# Side-chain swaps in a minibinder against a response regulatory domain

The target was a response regulatory domain-containing protein from Hyphomicrobiales.

Target sequence: MASLQELNARDIQRPAVLIVEDEPLLRIHAADIVEEAGFIAIEANNADEAVRILENRNDIVLLFTDVQMPGSMDGLKLAHAVRNRWPPIKIVIVSGHLQVAKNDLPHDSRFFGKPFETTKMIAELRALIG

Starting binder: SNMTKAEQIQDVDDMLAEARAHKGRVRKKIEAQYPKGSPMQKLLFKQLQQMHKDKMASKKAEKAAVEAQ

The two are predicted to dock like this:
Amino acid sequence: MASLQELNARDIQRPAVLIVEDEPLLRIHAADIVEEAGFIAIEANNADEAVRILENRNDIVLLFTDVQMPGSMDGLKLAHAVRNRWPPIKIVIVSGHLQVAKNDLPHDSRFFGKPFETTKMIAELRALIG
Amino acid sequence: SNMTKAEQIQDVDDMLAEARAHKGRVRKKIEAQYPKGSPMQKLLFKQLQQMHKDKMASKKAEKAAVEAQ
């Protein structure tokens, strides 16, 4: 039975977005977007780190991943693993390569081409997470 | 959408202001994550400045195109 204080703590705890990007500037850029959208930004440099974070947190509601990392199949493999292992988590994939076929994306994922406008991505994250 | 010319210009001006604010916030994140004067901090500042210059040039070209309509 939750007290009023416990309910208030739950009400103010912000959802977290997991950002997976190996290039530091791009990762920091994405973190700014996530924070401006009103969410906690959690950063990972690669798929292995991302999985460890997901196994140790319960507040992640969205995966934001760039498939243009070294080993770009690893980013796409990560997105599929997240869809399978954590089905409630929403998946946003960004890429400057428009050759990624929709059939290669996890079910119910969102794909955005680069470059994307910062204000519009903030709005998209808010719409997805609500 | 069918914004007026004046509304289109204002929209670009708003994007320019956001680009400056975004640069400032990203710079502060770099300062928090990398030691002052470190090679990585210097590299990221240089990359941030180039990204910002490219974004500003792109938006200013968009504004000029709208003004020429």
């Amino acid at each position: 039975m939750a007290s009023l204080q416990e309910l208030n703590a739950r009400d103010i705890q912000r959802p977290a977005v997991l950002i997976v990007e190996d290039e530091p500037l791009l990762r920091i850029h994405a973190a700014d977007i996530v924070e401006e959208a009103g969410f906690i930004a959690i950063e990972a440099n690669n798929a292995d780190e991302a999985v460890r974070i997901l196994e140790n947190r319960n507040d992640i509601v969205l995966l934001f991943t760039d498939v243009q990392m070294p080993g770009s199949m690893d980013g796409l493999k990560l997105a599929h693993a997240v869809r399978n292992r954590w089905p409630p988590i929403k998946i946003v994939i960004v890429s400057g390569h428009l050759q990624v076929a929709k059939n290669d994306l996890p079910h119910d994922s969102r794909f955005f081409g680069k470059p994307f406008e910062t204000t519009k991505m903030i709005a998209e994250l808010r719409a997805l997470i609500g | 959408s069918n914004m007026t010319k004046a509304e289109q210009i204002q929209d670009v001006d708003d994007m320019l202001a956001e680009a400056r604010a975004h640069k400032g916030r990203v710079r502060k994140k770099i300062e928090a994550q990398y030691p002052k004067g470190s090679p990585m901090q210097k590299l990221l500042f240089k990359q941030l400045q180039q990204m910002h210059k490219d974004k500003m040039a792109s938006k200013k070209a968009e504004k000029a195109a709208v003004e020429a309509q």

Every structure and binding outcome described here was predicted by computation, and none was measured.

## Trial 1: R25K and K29V

Predicted affinity after R25K and K29V stood far below that of the reference, the best design so far, which here was the starting binder. In the reference, Arg25 on the binder's first helix formed salt bridges with target Asp32 and Glu36. Binder Lys29 lay against target Ile28 and Asp32 and paired with Glu35.

The variant could not be placed on the target with confidence. Lysine keeps arginine's charge but lacks its broad guanidinium group, and valine has no charge, so either swap could have weakened the hold on this acidic surface.

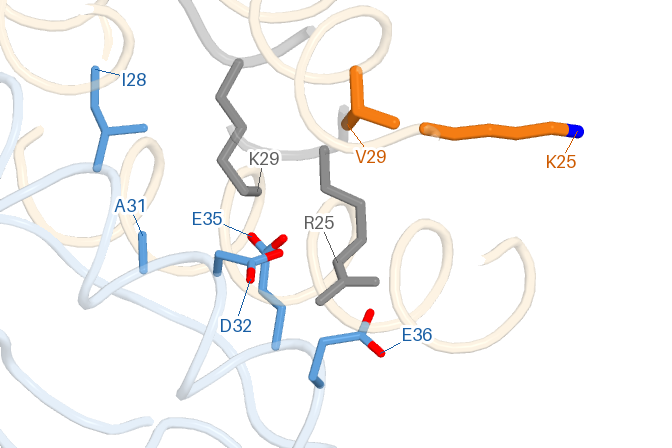
K29V and R25K laid onto the reference pose near target Ile28, Asp32, Glu35 and Glu36, with old side chains gray, new ones orange and target residues blue. Here and below, any dashes link polar atoms that lie close in one sampled model; the text counts only contacts that most of the models share.

## Trial 2: Q33L and M51W

Modelled binding after Q33L and M51W was about the same. Leucine at binder position 33 rested on target Ile28, as glutamine had. On the binder's second helix, Met51 had packed against target Leu25, whereas tryptophan met His29. The extra hydrophobic bulk brought no evident benefit, and neither swap was kept.

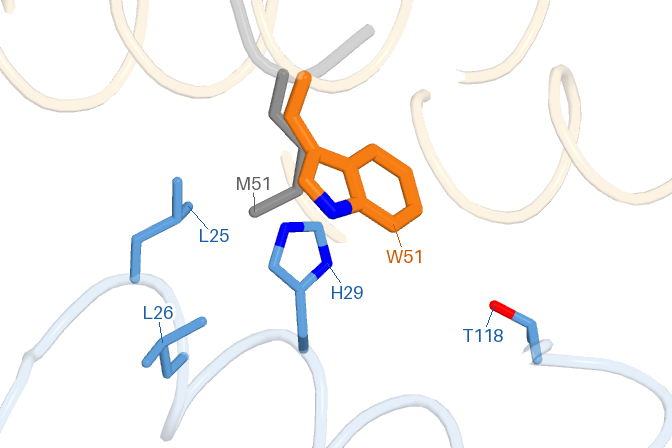
M51W beside target Leu25, Leu26, His29 and Thr118.

## Trial 3: H22S and L43K

Compared with the reference, the binder carrying H22S and L43K showed a predicted gain in affinity. Binder His22 had packed against and hydrogen-bonded to target His29 and Asp32, while serine kept only the hydrogen bond to Asp32. Position 43, on the second helix, made no lasting contact as leucine or lysine. Elsewhere, binder Met15 reached target Glu117, and binder Val26 left target Ile28.

A smaller residue at 22 may have let the first helix settle differently, although the two swaps were not tested apart. This design became the reference.

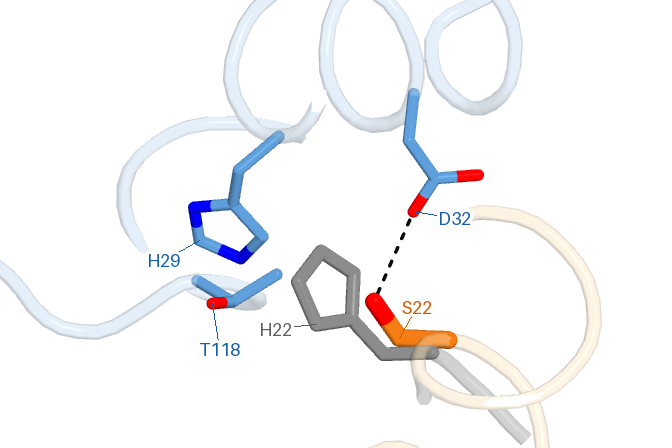
H22S with target His29, Asp32 and Thr118.

## Trial 4: R25K and Y34R

The variant with R25K and Y34R was predicted to bind far more weakly than the reference. Binder Tyr34, in the loop between the helices, had only grazed target Pro24, Arg27 and Ile28. No reliable pose emerged. Lysine may have been a poor substitute for Arg25 between target Asp32 and Glu36, or the new arginine may have been repelled by target Arg27.

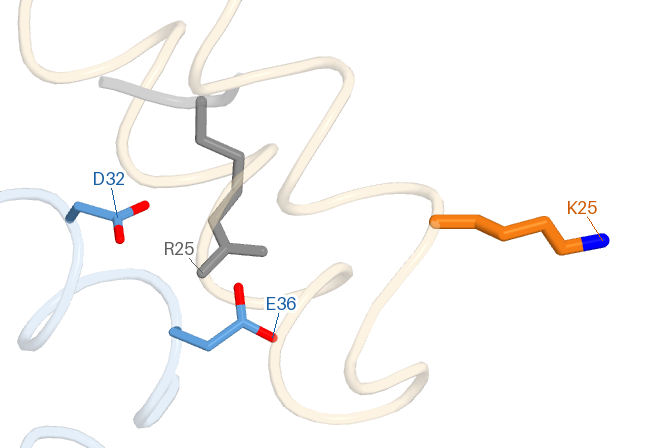
R25K laid onto the reference pose beside target Asp32 and Glu36.

## Trial 5: R25L and V26A

With R25L and V26A, the modelled complex was likely much looser. The binder adopted a different pose, in which its Leu25 had no persistent partner. Binder Val26 had sat against target His29 and Asp32, but alanine lay against Glu23. Leucine cannot form Arg25's salt bridges and alanine offers less packing surface than valine, so both may have helped dislodge the helix.

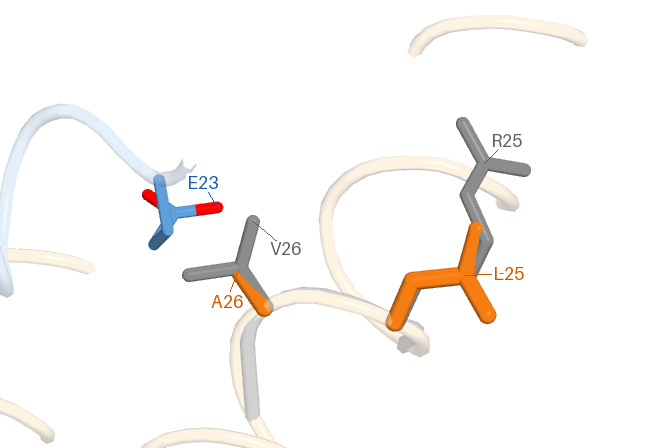
V26A and R25L near target Glu23, with the reference laid onto the variant's pose.

## Trial 6: K55A and S58A

The short version for K55A and S58A was likely no change in predicted binding. On the binder's second helix, Lys55 had merely brushed target His29 and Thr118, and Ser58 had no steady partner. Neither alanine engaged the target, and binder Glu18 lost its packing against target Thr119. Both positions appeared peripheral, and the reference stayed.

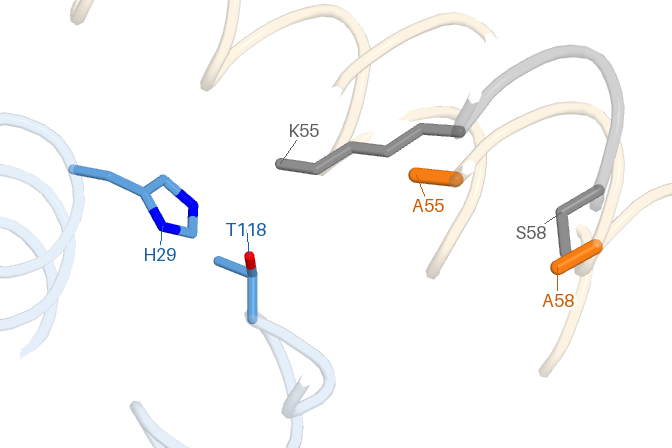
K55A and S58A with target His29 and Thr118.

## Trial 7: K29D and I30K

Computed affinity after K29D and I30K fell far below that of the reference, and the binder found no convincing pose. Aspartate put a negative charge where binder Lys29 had paired with target Glu35, close to Asp32. Binder Ile30 had lightly touched target Leu25 and Ile28, hydrophobic neighbours poorly suited to lysine. Either mismatch could have contributed.

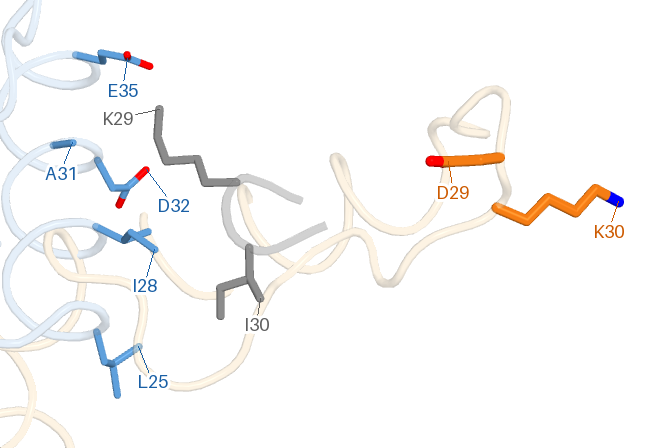
K29D and I30K laid onto the reference pose near target Leu25, Ile28, Asp32 and Glu35.

## Trial 8: K29R and I30R

Binding after K29R and I30R was expected to be much weaker. Again there was no dependable pose, although binder position 29 remained positive and could in principle still pair with target Glu35. That cast some suspicion on position 30, where a long, charged side chain beside target Leu25 and Ile28 may have been disruptive. Arginine at 29 could not be cleared, however.

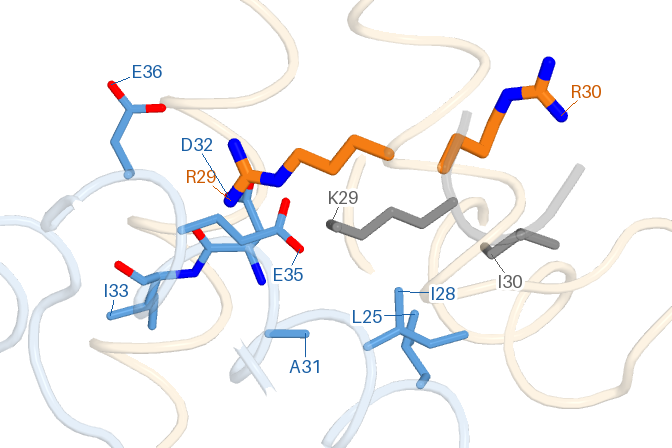
K29R and I30R laid onto the reference pose near target Leu25, Ile28, Asp32 and Glu35.

## Trial 9: R25K and V26Y

Against the reference, the binder carrying R25K and V26Y showed a large predicted loss of affinity. Its position on the target was uncertain. Tyrosine may have been too large for the space binder Val26 occupied against target His29 and Asp32. Still, every variant containing R25K had fared this way, suggesting that the salt bridges to target Asp32 and Glu36 needed arginine specifically.

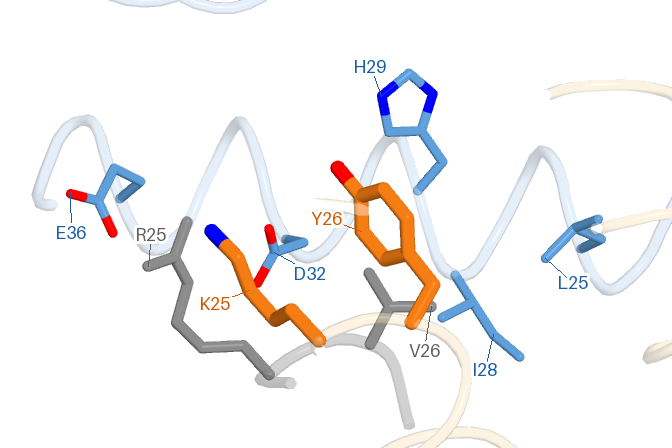
V26Y and R25K with target Ile28, His29, Asp32 and Glu36.

## Trial 10: K55A and K59L

The variant with K55A and K59L was predicted to bind more strongly than the reference. Binder Ala55 gave up lysine's glancing contacts with target His29 and Thr118, while Leu59 skimmed target Glu117 much as lysine had. On the first helix, binder Met15 gained packing against target Lys120, and binder Glu18 left target Thr119.

K55A had made no apparent difference alongside S58A, which hinted at a role for K59L, but the local contacts did not explain the gain. Both swaps were carried into the new reference.

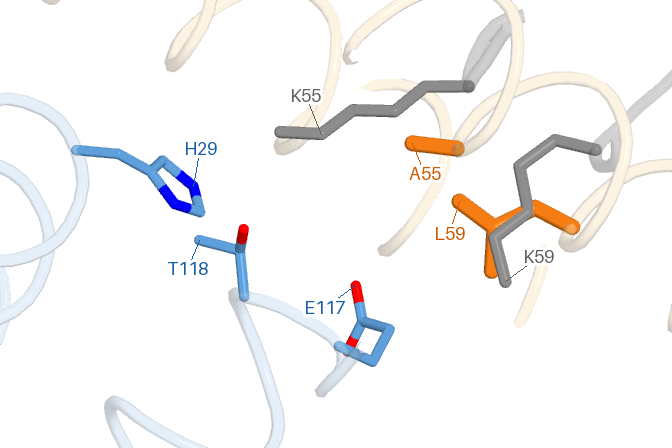
K59L and K55A with target His29, Glu117 and Thr118.

## Trial 11: L44E and L48N

The complex bearing L44E and L48N was predicted to be far looser. On the binder's second helix, Leu44 had covered target Pro24 and Leu25, and Leu48 had also pressed against Leu25. The variant docked differently, with its Glu44 against target Lys114 and Pro115 and its Asn48 hardly reaching Leu25. Polar side chains are costly to bury against a hydrophobic patch, which probably explained the move.

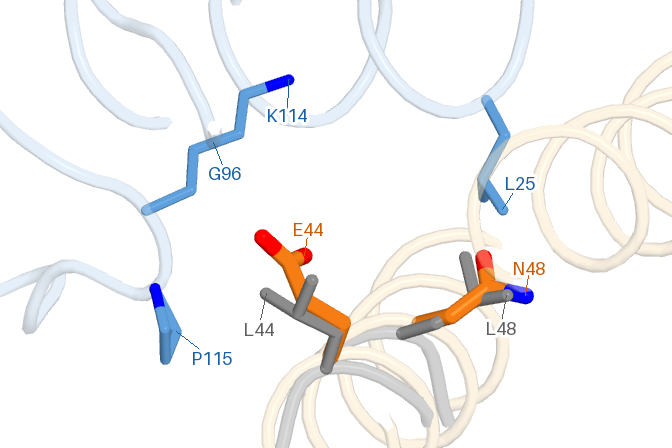
L44E and L48N near target Leu25, Lys114 and Pro115, with the reference laid onto the variant's pose.

## Trial 12: M15L and E18M

For M15L and E18M, the prediction came down to likely worse binding. Binder Met15 had stretched across target Glu117, Thr119 and Lys120, whereas the shorter, branched leucine reached only Thr119. Binder Glu18 had packed on target Thr118, close to the like charges of Asp32 and Glu36, and methionine lay on Thr119 instead. Any relief of repulsion may have been outweighed by the lost packing at 15.

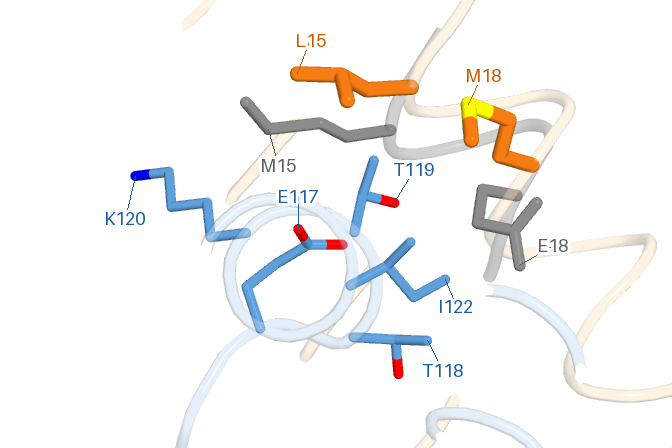
M15L and E18M with target Glu117, Thr118, Thr119 and Lys120.

## Trial 13: L44Y and L48V

Modelled affinity after L44Y and L48V stood below that of the reference. Binder Tyr44 still covered target Pro24 and Leu25, Val48 still met Leu25, and binder Gln47 joined in against Leu25. With the partners preserved, the contacts gave no clear reason for the loss. The patch may have been sensitive to shape as well as hydrophobicity.

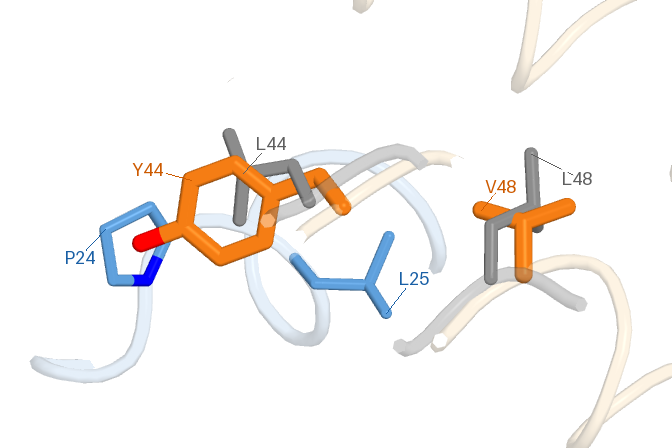
L44Y and L48V beside target Pro24 and Leu25.

## Trial 14: M15R and L16M

Predicted binding after M15R and L16M was essentially unchanged. Binder Arg15 kept methionine's packing on target Glu117 and Thr119 and added a salt bridge to Glu117, but now sat near the like charge of Lys120. Position 16 stayed out of steady contact. Binder Glu62 came close to target Glu117, while binder Glu18 drew away from target Asp32. These electrostatic gains and penalties may have cancelled, and the swaps were dropped.

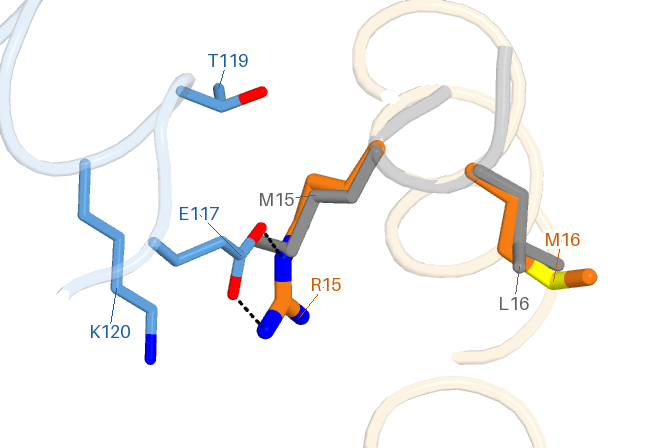
M15R and L16M with target Glu117, Thr119 and Lys120.

## Trial 15: E18Q and L48V

Relative to the reference, the binder carrying E18Q and L48V showed no appreciable change in computed affinity. Glutamine removed the negative charge near target Asp32 and Glu36, and packed on Thr119 and Ile122 in place of Thr118. Binder Val48 held on to target Leu25, and binder Leu59 settled against target Glu117.

Neither swap was kept. Valine seemed tolerable at 48, pointing to tyrosine as the likelier problem in trial 13, unless E18Q had masked a cost here.

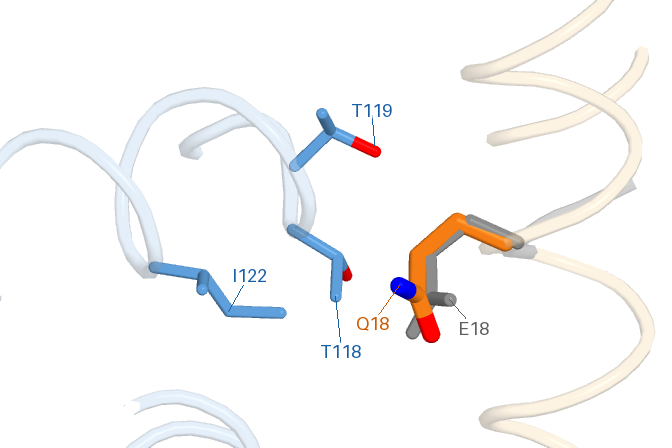
E18Q with target Thr118, Thr119 and Ile122.

## Trial 16: K29R and L44A

The variant with K29R and L44A was expected to bind far more weakly than the reference. Binder Arg29 retained the salt bridge to target Glu35 and the packing on Ile28, though not on Asp32. Binder Ala44 lost target Pro24 and scarcely reached Leu25, against which binder Gln47 now packed. Uncovering the hydrophobic patch was a plausible cause, but both variants containing K29R had done badly, so arginine may have shared the blame.

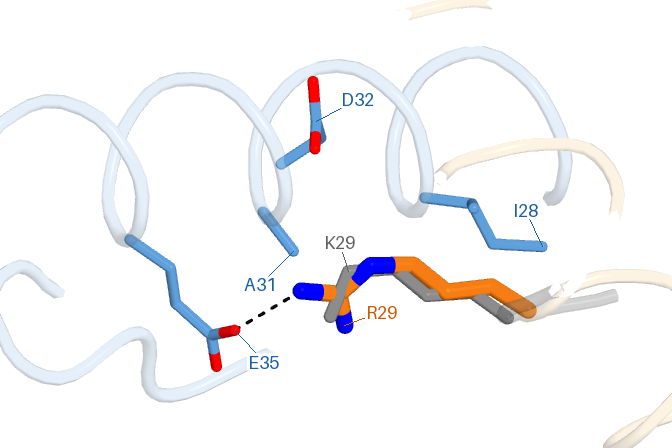
K29R with target Ile28, Ala31, Asp32 and Glu35.

## Trial 17: L44V and L48K

With L44V and L48K, the predicted complex was likely much looser, and no trustworthy pose was found. Valine shortened the binder side chain that had covered target Pro24 and Leu25, while lysine brought a charge to the position facing Leu25. Together they probably undermined the second helix's hydrophobic footing.

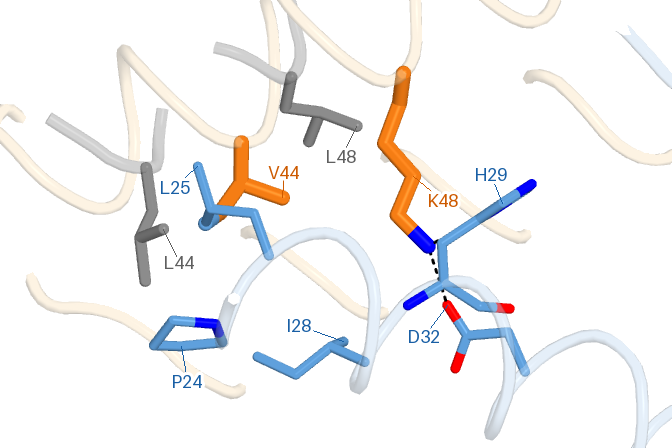
L48K and L44V with target Pro24, Leu25, Ile28 and His29.

## What the target wants from a binder

The best design came from trial 10 and carried H22S, L43K, K55A and K59L. It was predicted to bind far better than the starting binder, with a confidently modelled interface.

Final binder: SNMTKAEQIQDVDDMLAEARASKGRVRKKIEAQYPKGSPMQKKLFKQLQQMHKDAMASLKAEKAAVEAQ

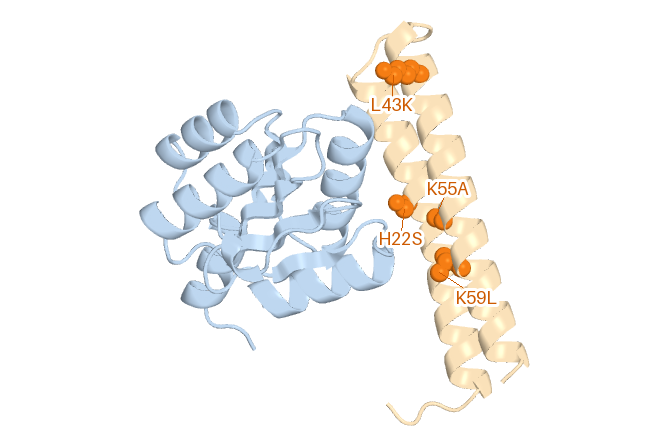
The whole final complex, with the target pale blue, the binder pale orange and side chains that differ from the start as orange spheres.

The predictions favored positive charge on the binder's first helix, with Arg25 bridging target Asp32 and Glu36, and Lys29 pairing with Glu35 while resting on Ile28. Every variant that altered either position fared far worse, even with the charge preserved, though each also carried another swap. Between them, compact Val26 fitted against target His29 and Asp32, and the best design used a small hydrogen-bonding serine at 22 to meet Asp32.

On the second helix, the predictions favored aliphatic cover for target Pro24 and Leu25. Leucine was the best residue tried at binder position 44, leucine or possibly valine served at 48, and Met51 lay against target Leu25 and His29. At the other end of the interface, a long, flexible side chain at binder position 15, methionine or arginine, suited the surface around target Glu117 and Thr119.

The modelled results argued against polar or charged residues at binder positions 44 and 48, a smaller or aromatic residue at 44, and positive charge at 30. Added bulk at 51 and removal of the charge at 18 brought no evident gain in the combinations tried. Positions 43, 55 and 59 hardly met the target yet changed in the improved designs, so their value remained unexplained by direct contact.